The target was archaeal uL24, a protein of the large ribosomal subunit. Its binding site comprised an N-terminal hydrophobic patch, an arginine-rich C-terminal helix and a neighbouring basic strand.

Target sequence: MTTTSKKPRKQRNWLRDMPLHLRGTQFNAKLEKNLSEQHDVKRLPIRVNDHVRVTSGQFKDLEGKVLGIDKKSYKITIEEITKEKADGSLHYYPIHPSKVIITKLVDLDKRRQQMIERRKISTRVAAMERAAAAEAKAAGKKKGK

Starting minibinder, 78 residues: DEYLYILFYRLLRRLGISEEDYEYYEDRFSYFVDMAYEYGIYDPDNEEFYFYLLYYFFEQYYGPISEEYFYRLFREVQ

Structure prediction before any mutation:
Amino acid sequence: MTTTSKKPRKQRNWLRDMPLHLRGTQFNAKLEKNLSEQHDVKRLPIRVNDHVRVTSGQFKDLEGKVLGIDKKSYKITIEEITKEKADGSLHYYPIHPSKVIITKLVDLDKRRQQMIERRKISTRVAAMERAAAAEAKAAGKKKGK
Amino acid sequence: DEYLYILFYRLLRRLGISEEDYEYYEDRFSYFVDMAYEYGIYDPDNEEFYFYLLYYFFEQYYGPISEEYFYRLFREVQ
């Protein structure tokens, strides 16, 4: 009975109204090669307690545990990566996620495992569809037609 | 779901989105799907859900698209 599917209108409204402010709230970073091969994904959102390595900037090649995520500045803070203030105290230096690679996933709860499984699928599909597109382009087909 | 991502990538291609921009859409689409799961909205047995998931995603991140035009694209990539 279609009346039991009132859920479809609610689904549609939710999808339309899904908060625009969720844009840019993901802190995606590349996985280190070994980790990427282990999970068959290239990128995942960073979470507190993950281990990362800095790939550029003054802290290049340093590794540490993610201690915090600042959504306002779109920066993360990492254990051991500090800068001395004028008063001599140490403060964590905020680093942009594009400058790090995830080296260890620590909290693998059910929700995260399900997210990883979905990303495995999308990664495989991306490779397949890119290969199909490359073949079509080589055969002289016009894109968009 | 594998089928959803097949549709997503075919739509990227049909909309003329260059491969250098795929990462932008991939990250945001994956998050959109994750939120649908988290809020209990994800419905893999409902084609209408797939259509509106993809439609509102592309309307939000790609640009204004009429529902009628997007429906035609959706039918073509199935």
């Amino acid at each position: 009975m279609t009346t039991t599917s009132k859920k479809p209108r609610k689904q549609r409204n939710w999808l339309r109204d899904m908060p625009l402010h969720l844009r840019g709230t993901q802190f995606n970073a590349k996985l280190e090669k070994n980790l990427s091969e282990q999970h068959d994904v290239k990128r995942l959102p960073i979470r507190v307690n993950d281990h990362v390595r800095v790939t550029s900037g003054q802290f290049k090649d340093l590794e540490g545990k993610v201690l915090g995520i600042d959504k306002k500045s779109y920066k993360i803070t990492i254990e051991e990566i500090t800068k001395e203030k004028a008063d001599g105290s140490l403060h964590y230096y905020p680093i942009h996620p594009s400058k790090v690679i995830i080296t260890k996933l620590v909290d693998l709860d059910k929700r995260r495992q399900q997210m990883i499984e979905r990303r495995k699928i999308s990664t495989r599909v991306a490779a397949m569809e890119r290969a199909a597109a490359a073949e079509a382009k080589a055969a002289g087909k016009k894109k968009g037609k | 779901d594998e089928y959803l991502y097949i549709l997503f990538y075919r739509l990227l291609r049909r909309l003329g989105i260059s491969e250098e921009d795929y990462e932008y859409y991939e990250d945001r689409f994956s998050y959109f799907v994750d939120m649908a799961y988290e809020y209990g909205i994800y419905d893999p047995d409902n084609e209408e859900f797939y259509f509106y998931l993809l439609y509102y995603f592309f309307e939000q991140y790609y640009g204004p698209i009429s529902e009628e035009y997007f429906y035609r694209l959706f039918r073509e990539v199935q």

All structures and effects on binding were computed rather than measured. Initially, binder helix 1 lay along the target's C-terminal helix, helix 2 presented acidic side chains to target arginines, and helices 2 and 3 covered the patch around target Trp14 and Leu15. Each trial mutated the parent, the best binder so far, and only improvements were carried forward.

In trial 1, mutating tyrosine 39 to arginine and glutamine 60 to leucine appeared to leave predicted binding about the same. Arg39 still touched target Trp14 and added a hydrogen bond to His21, while Leu60 reached target Pro19. Losses elsewhere, including binder Arg10's salt bridge, may have offset these gains.

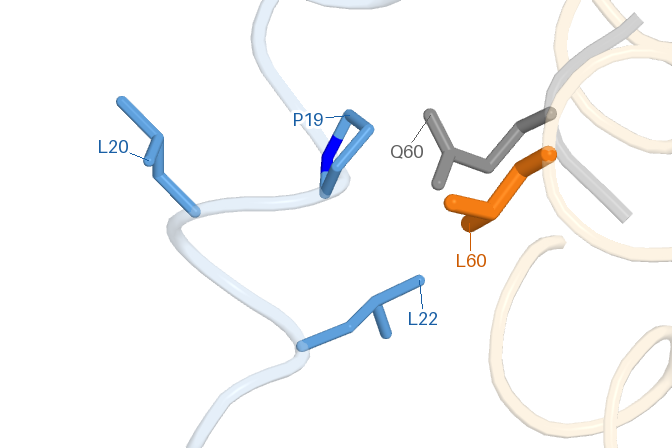
Glutamine 60 (old side chain, gray) to leucine (new, orange), with target Pro19, Leu20 and Leu22 (blue). In every panel, a dashed line is a polar contact in that particular model; some don't hold up in repeat predictions, and the text doesn't count them.

The trial 2 variant, tyrosine 37 to tryptophan with phenylalanine 49 to alanine, was predicted to be less able to bind. Trp37 preserved the contact with target Arg118, but Ala49 no longer reached target Gln11 or Leu15, making the missing phenyl ring the likelier cause.

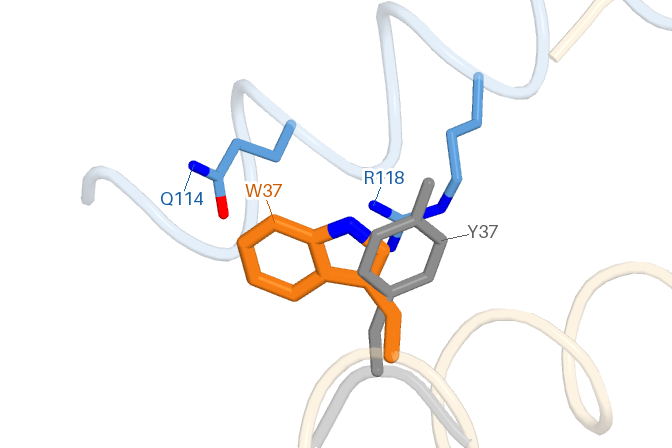
Tyrosine 37 to tryptophan, with target Gln114 and Arg118.

In trial 3, arginine 10 to glutamate and aspartate 27 to leucine were expected to lower affinity. Their respective salt bridges to target Glu129 and Arg43 disappeared, as did a hydrogen bond to target Asn28, and the binder shifted. Leucine still touched Arg43 but could not complement its charge.

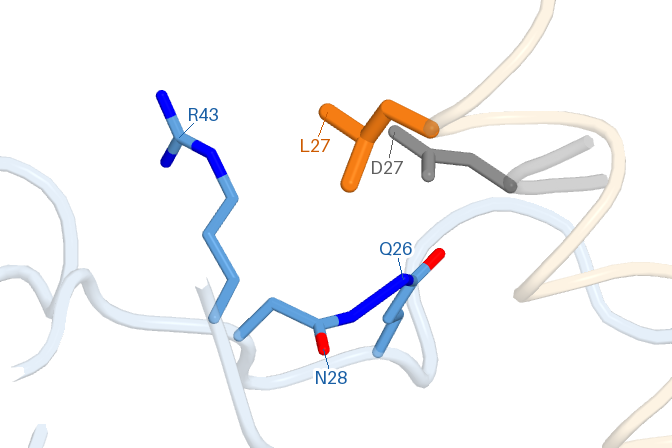
Aspartate 27 to leucine, with target Gln26, Asn28 and Arg43.

Trial 4 combined glutamate 26 to methionine, serine 30 to proline and alanine 36 to tyrosine, and computed affinity was far below the parent's. No reliable complex emerged. Proline may have disrupted helix 2 where serine had met target Arg119, or tyrosine may have crowded target Trp14.

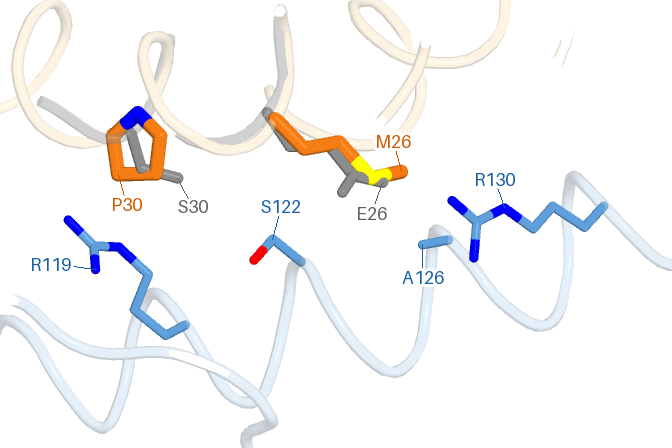
Serine 30 to proline and glutamate 26 to methionine, overlaid on the parent's pose, with target Arg119, Ser122, Ala126 and Arg130.

In trial 5, glutamate 2 to arginine, aspartate 34 to leucine and isoleucine 41 to methionine appeared to impair modelled binding severely, leaving the binder's placement uncertain. Glu2 had paired with target Arg124, and Asp34 with target Arg118 and Arg119. Removing both acids plausibly mattered, although altered loop packing against target Trp14 could have contributed.

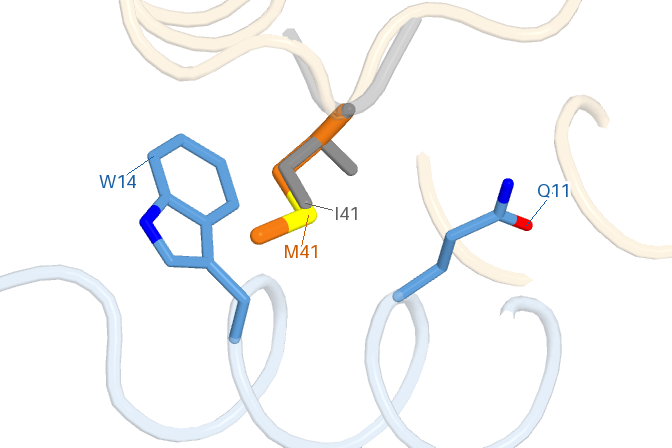
Isoleucine 41 to methionine, overlaid on the parent's pose, with target Gln11 and Trp14.

The trial 6 variant, tyrosine 9 to valine with aspartate 27 to histidine, was predicted to be far less able to bind and could not be positioned reliably. Valine was probably too small to replace a ring spanning target Val125, Ala126 and Glu129, while histidine lacked the negative charge suited to target Arg43.

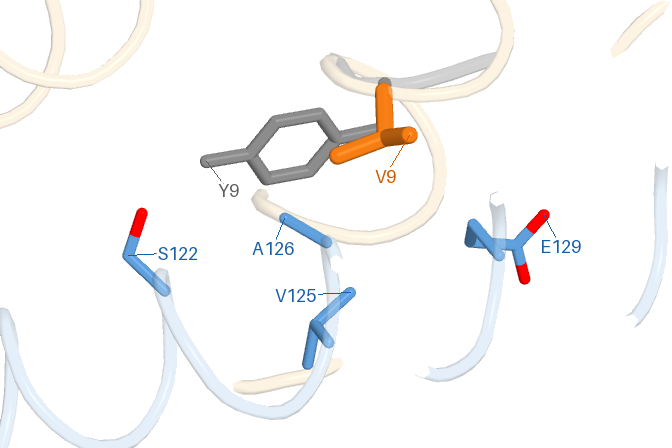
Tyrosine 9 to valine, with target Ser122, Val125, Ala126 and Glu129.

In trial 7, serine 30 to leucine and tyrosine 39 to arginine were expected to leave affinity roughly intact. These helix 2 positions kept their respective target partners, Arg119 and Trp14, suggesting that aliphatic carbons could supply either contact. The parent was retained.

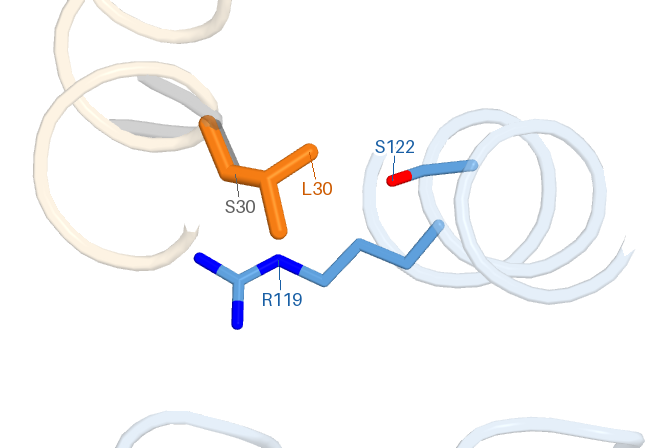
Serine 30 to leucine, with target Arg119 and Ser122.

Trial 8 combined phenylalanine 32 to tyrosine with glutamine 60 to tyrosine, and computed affinity was higher than the parent's. Phe32 had touched target Leu15 and Met18; tyrosine also reached Trp14, Pro19 and Leu22 and hydrogen-bonded to the Leu15 backbone. In helix 3, Tyr60 rested against target Pro19 and Leu20, where glutamine had only grazed Leu20. Fuller coverage of the patch probably helped, although neither mutation was tested alone. The binder also shifted, pairing its Glu2 with target Arg130. This variant became the parent.

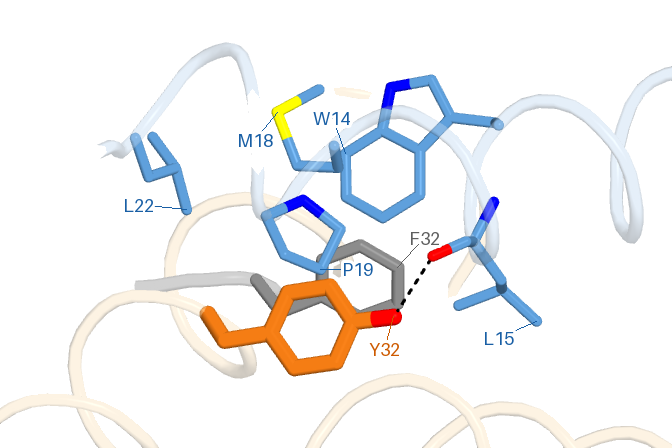
Phenylalanine 32 to tyrosine, with target Trp14, Leu15, Met18, Pro19 and Leu22.

In trial 9, glutamate 2 to asparagine, tyrosine 22 to methionine and glutamate 48 to lysine appeared to impair predicted binding. Asn2 lost the salt bridge to target Arg130, and Met22 lost the ring's packing against target Met128; either could explain the decline. Position 48 made no persistent contact before or after.

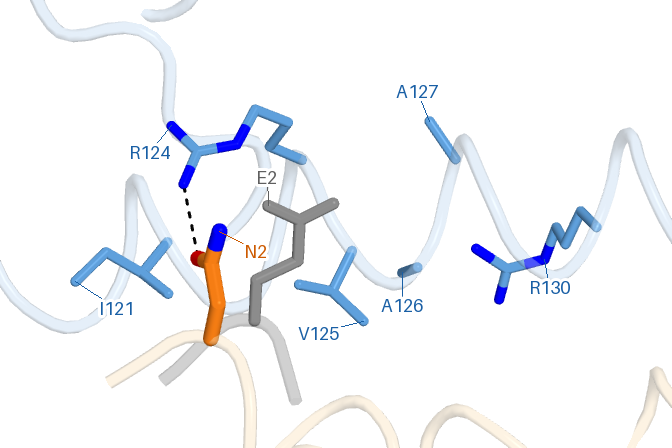
Glutamate 2 to asparagine, with target Arg124, Ala127 and Arg130.

The trial 10 variant, glutamate 23 to arginine with valine 77 to alanine, was predicted to be less able to bind. Glu23 had paired with target Lys42 and Arg43, whereas arginine placed a positive charge beside Arg43, suggesting repulsion. Val77, in helix 4, had merely brushed target Glu135.

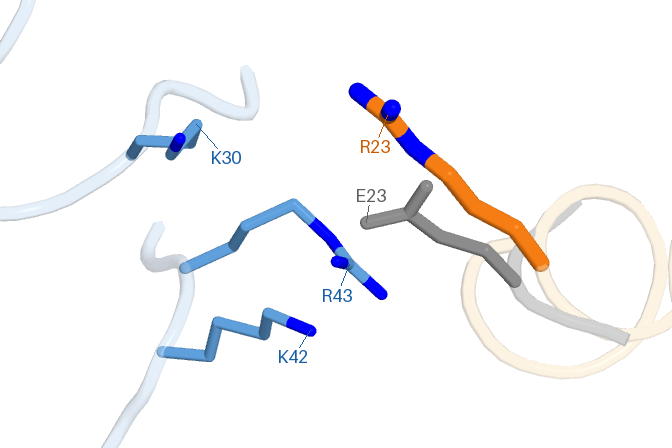
Glutamate 23 to arginine, with target Lys30, Lys42 and Arg43.

In trial 11, glutamate 2 to lysine, arginine 13 to methionine and tyrosine 56 to glutamine were expected to lower affinity sharply. The binder moved and lost its bridge to target Arg130, while position 13 exchanged target Ala132 and Glu135 for Glu129. Gln56 kept target Leu15 but lost Arg16, so both charge pairing and packing probably suffered.

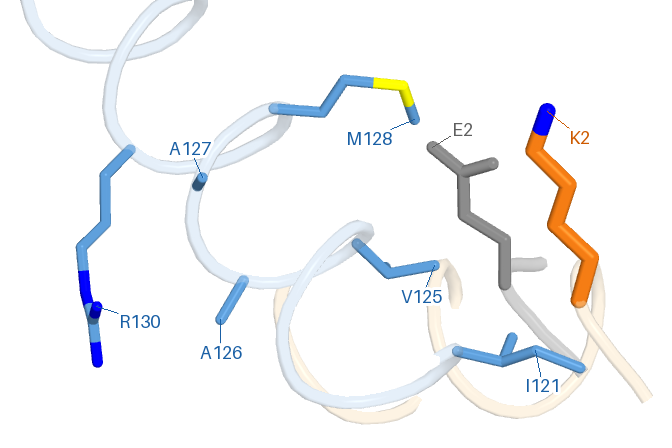
Glutamate 2 to lysine, with target Ile121, Val125, Met128 and Arg130.

Trial 12 combined glutamate 2 to lysine, glycine 40 to alanine and aspartate 43 to glutamate, and computed affinity was lower than the parent's. As the binder shifted, Lys2 settled against target Met128 without the Arg130 bridge. In the binder's loop, Ala40 made no lasting contact, and Glu43 traded a salt bridge with target Lys7 for a hydrogen bond to Gln11. The lost charge pairs were a plausible cause.

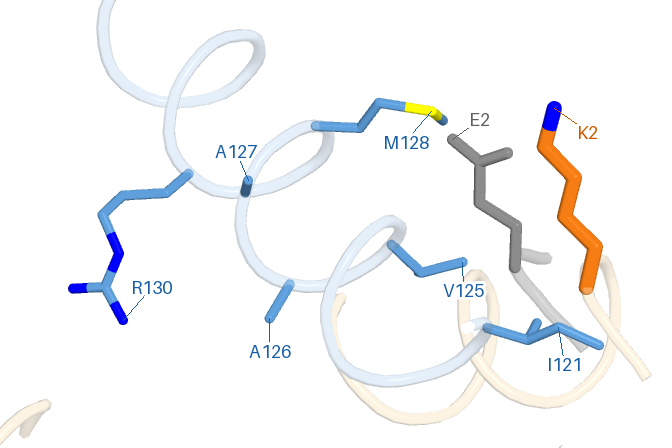
Glutamate 2 to lysine, with target Ala127, Met128 and Arg130.

In trial 13, glutamate 23 to methionine, alanine 36 to proline and glutamate 48 to leucine appeared to impair modelled binding severely, yielding no dependable complex. Methionine could not pair with target Lys42 and Arg43, and proline probably distorted helix 2 beside target Trp14. Binder Glu48 had lacked a stable partner.

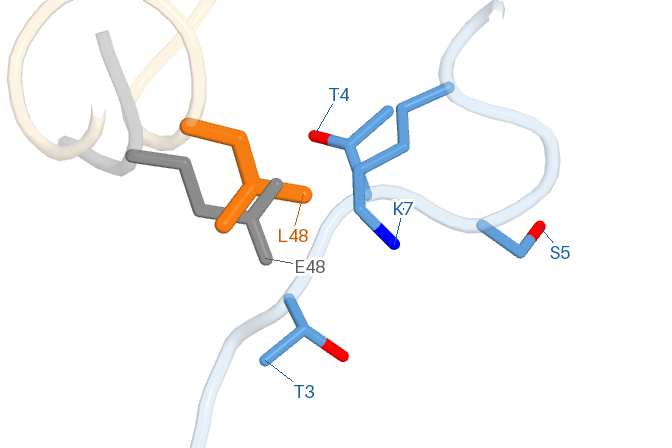
Glutamate 48 to leucine, with target Thr3, Thr4, Ser5 and Lys7.

The trial 14 variant, arginine 28 to histidine with asparagine 46 to glutamine, was predicted to be far less able to bind. Before and after, these positions only skimmed target Gln26 and Gln11, respectively. Binder Tyr5 lost its hold on target Arg124, but the local contacts did not explain so large a decline.

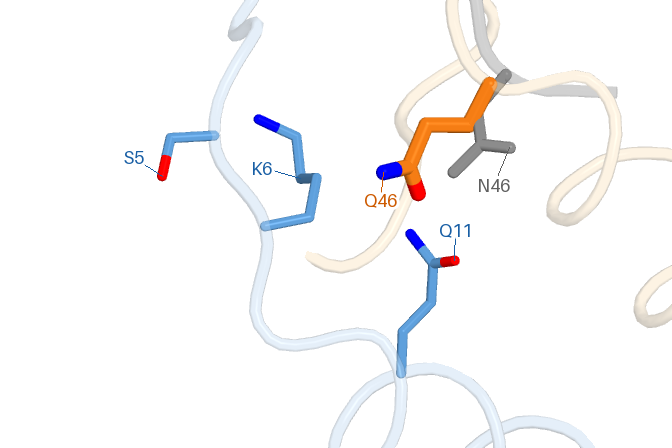
Asparagine 46 to glutamine, with target Ser5, Lys6 and Gln11.

In trial 15, tyrosine 9 to leucine and glutamate 38 to serine were expected to lower affinity greatly, and the bound arrangement was uncertain. Tyr9 had lain against target Ala127 and Met128, whereas Glu38 had scarcely reached target Arg111 and Met115, pointing tentatively to the lost ring.

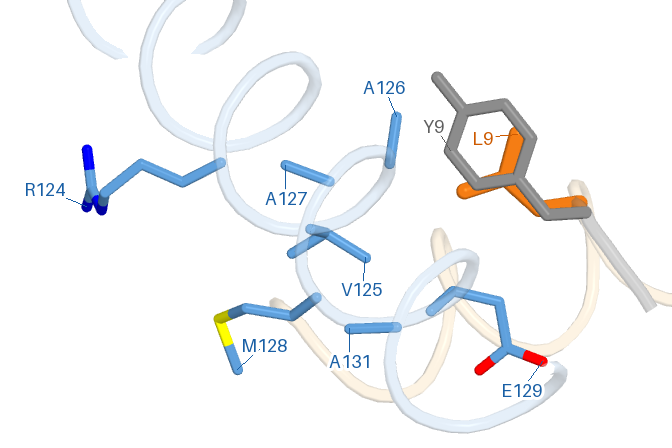
Tyrosine 9 to leucine, with target Val125, Ala127 and Met128.

Trial 16 combined glutamate 2 to glutamine, arginine 10 to proline and isoleucine 41 to glutamate, and computed affinity was far below the parent's. No trustworthy placement resulted. Possible causes included the loss of charges paired with target Arg130 and Glu135, a proline within helix 1, and a carboxylate where isoleucine had covered target Trp14.

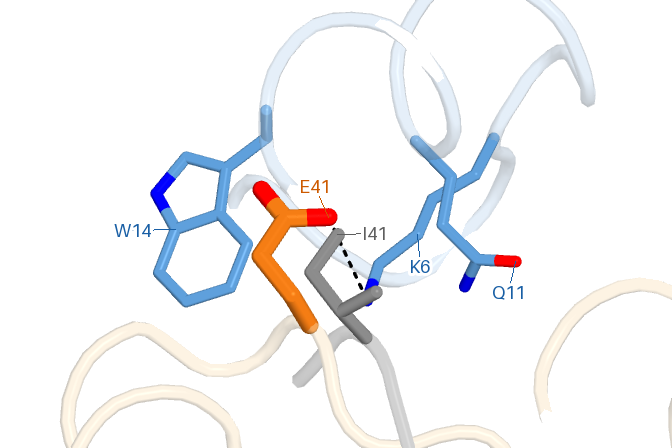
Isoleucine 41 to glutamate, with target Lys6, Gln11 and Trp14.

In trial 17, arginine 10 to glutamate, isoleucine 41 to valine and phenylalanine 49 to methionine appeared to impair predicted binding severely, again without a reliable complex. Glu10 may have repelled arginine's former partner, target Glu135, while the other mutations probably thinned the packing around target Gln11, Trp14 and Leu15.

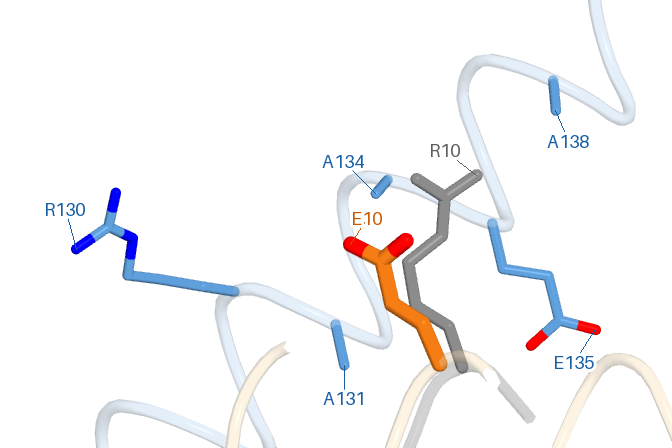
Arginine 10 to glutamate, with target Ala131, Ala134 and Glu135.

The trial 18 variant, combining glutamate 23 to aspartate, glutamate 26 to alanine and glutamate 47 to aspartate, was predicted to be better able to bind. The shorter Asp23 kept the bridge to target Arg43 but not Lys42. Position 26 grazed target Ser122 instead of Met128, and loop position 47 still lacked a steady partner. The binder shifted, returning its Tyr5 to target Ser122 and Val125. That packing had also returned in trials 11 and 12, so the contacts did not clearly explain the gain. All three mutations were kept.

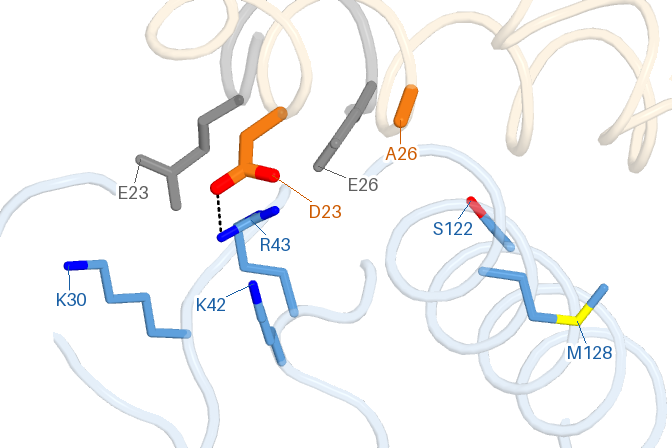
Glutamate 23 to aspartate and glutamate 26 to alanine, with target Lys42, Arg43, Ser122 and Met128.

The best design thus carried Asp23, Ala26, Tyr32, Asp47 and Tyr60. Its interface was modelled with confidence, and it was predicted to bind far better than the starting design.

Final sequence: DEYLYILFYRLLRRLGISEEDYDYYADRFSYYVDMAYEYGIYDPDNDEFYFYLLYYFFEYYYGPISEEYFYRLFREVQ

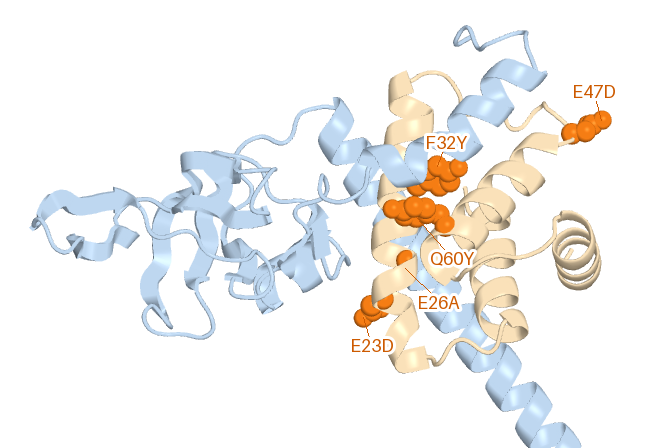
The final complex, with the target pale blue, the binder pale orange and side chains differing from the start as orange spheres.

Overall, the predictions favored broad hydrophobic coverage of the target's Trp14–Leu22 patch, supplied by binder Tyr32 and Tyr60 alongside Ile41, Phe49 and Tyr56, with Tyr32 adding a hydrogen bond. They favored acids at binder positions 2, 23, 27 and 34, facing target arginines, together with an aromatic ring at position 9 and a positive charge at position 10 against the target's C-terminal helix. Binder positions 30 and 39 tolerated leucine and arginine, respectively. They disfavored variants that removed or reversed these paired charges, replaced the rings at positions 9, 49 or 56, or put proline into an interface helix. Because every trial combined mutations, each positional preference remained an inference.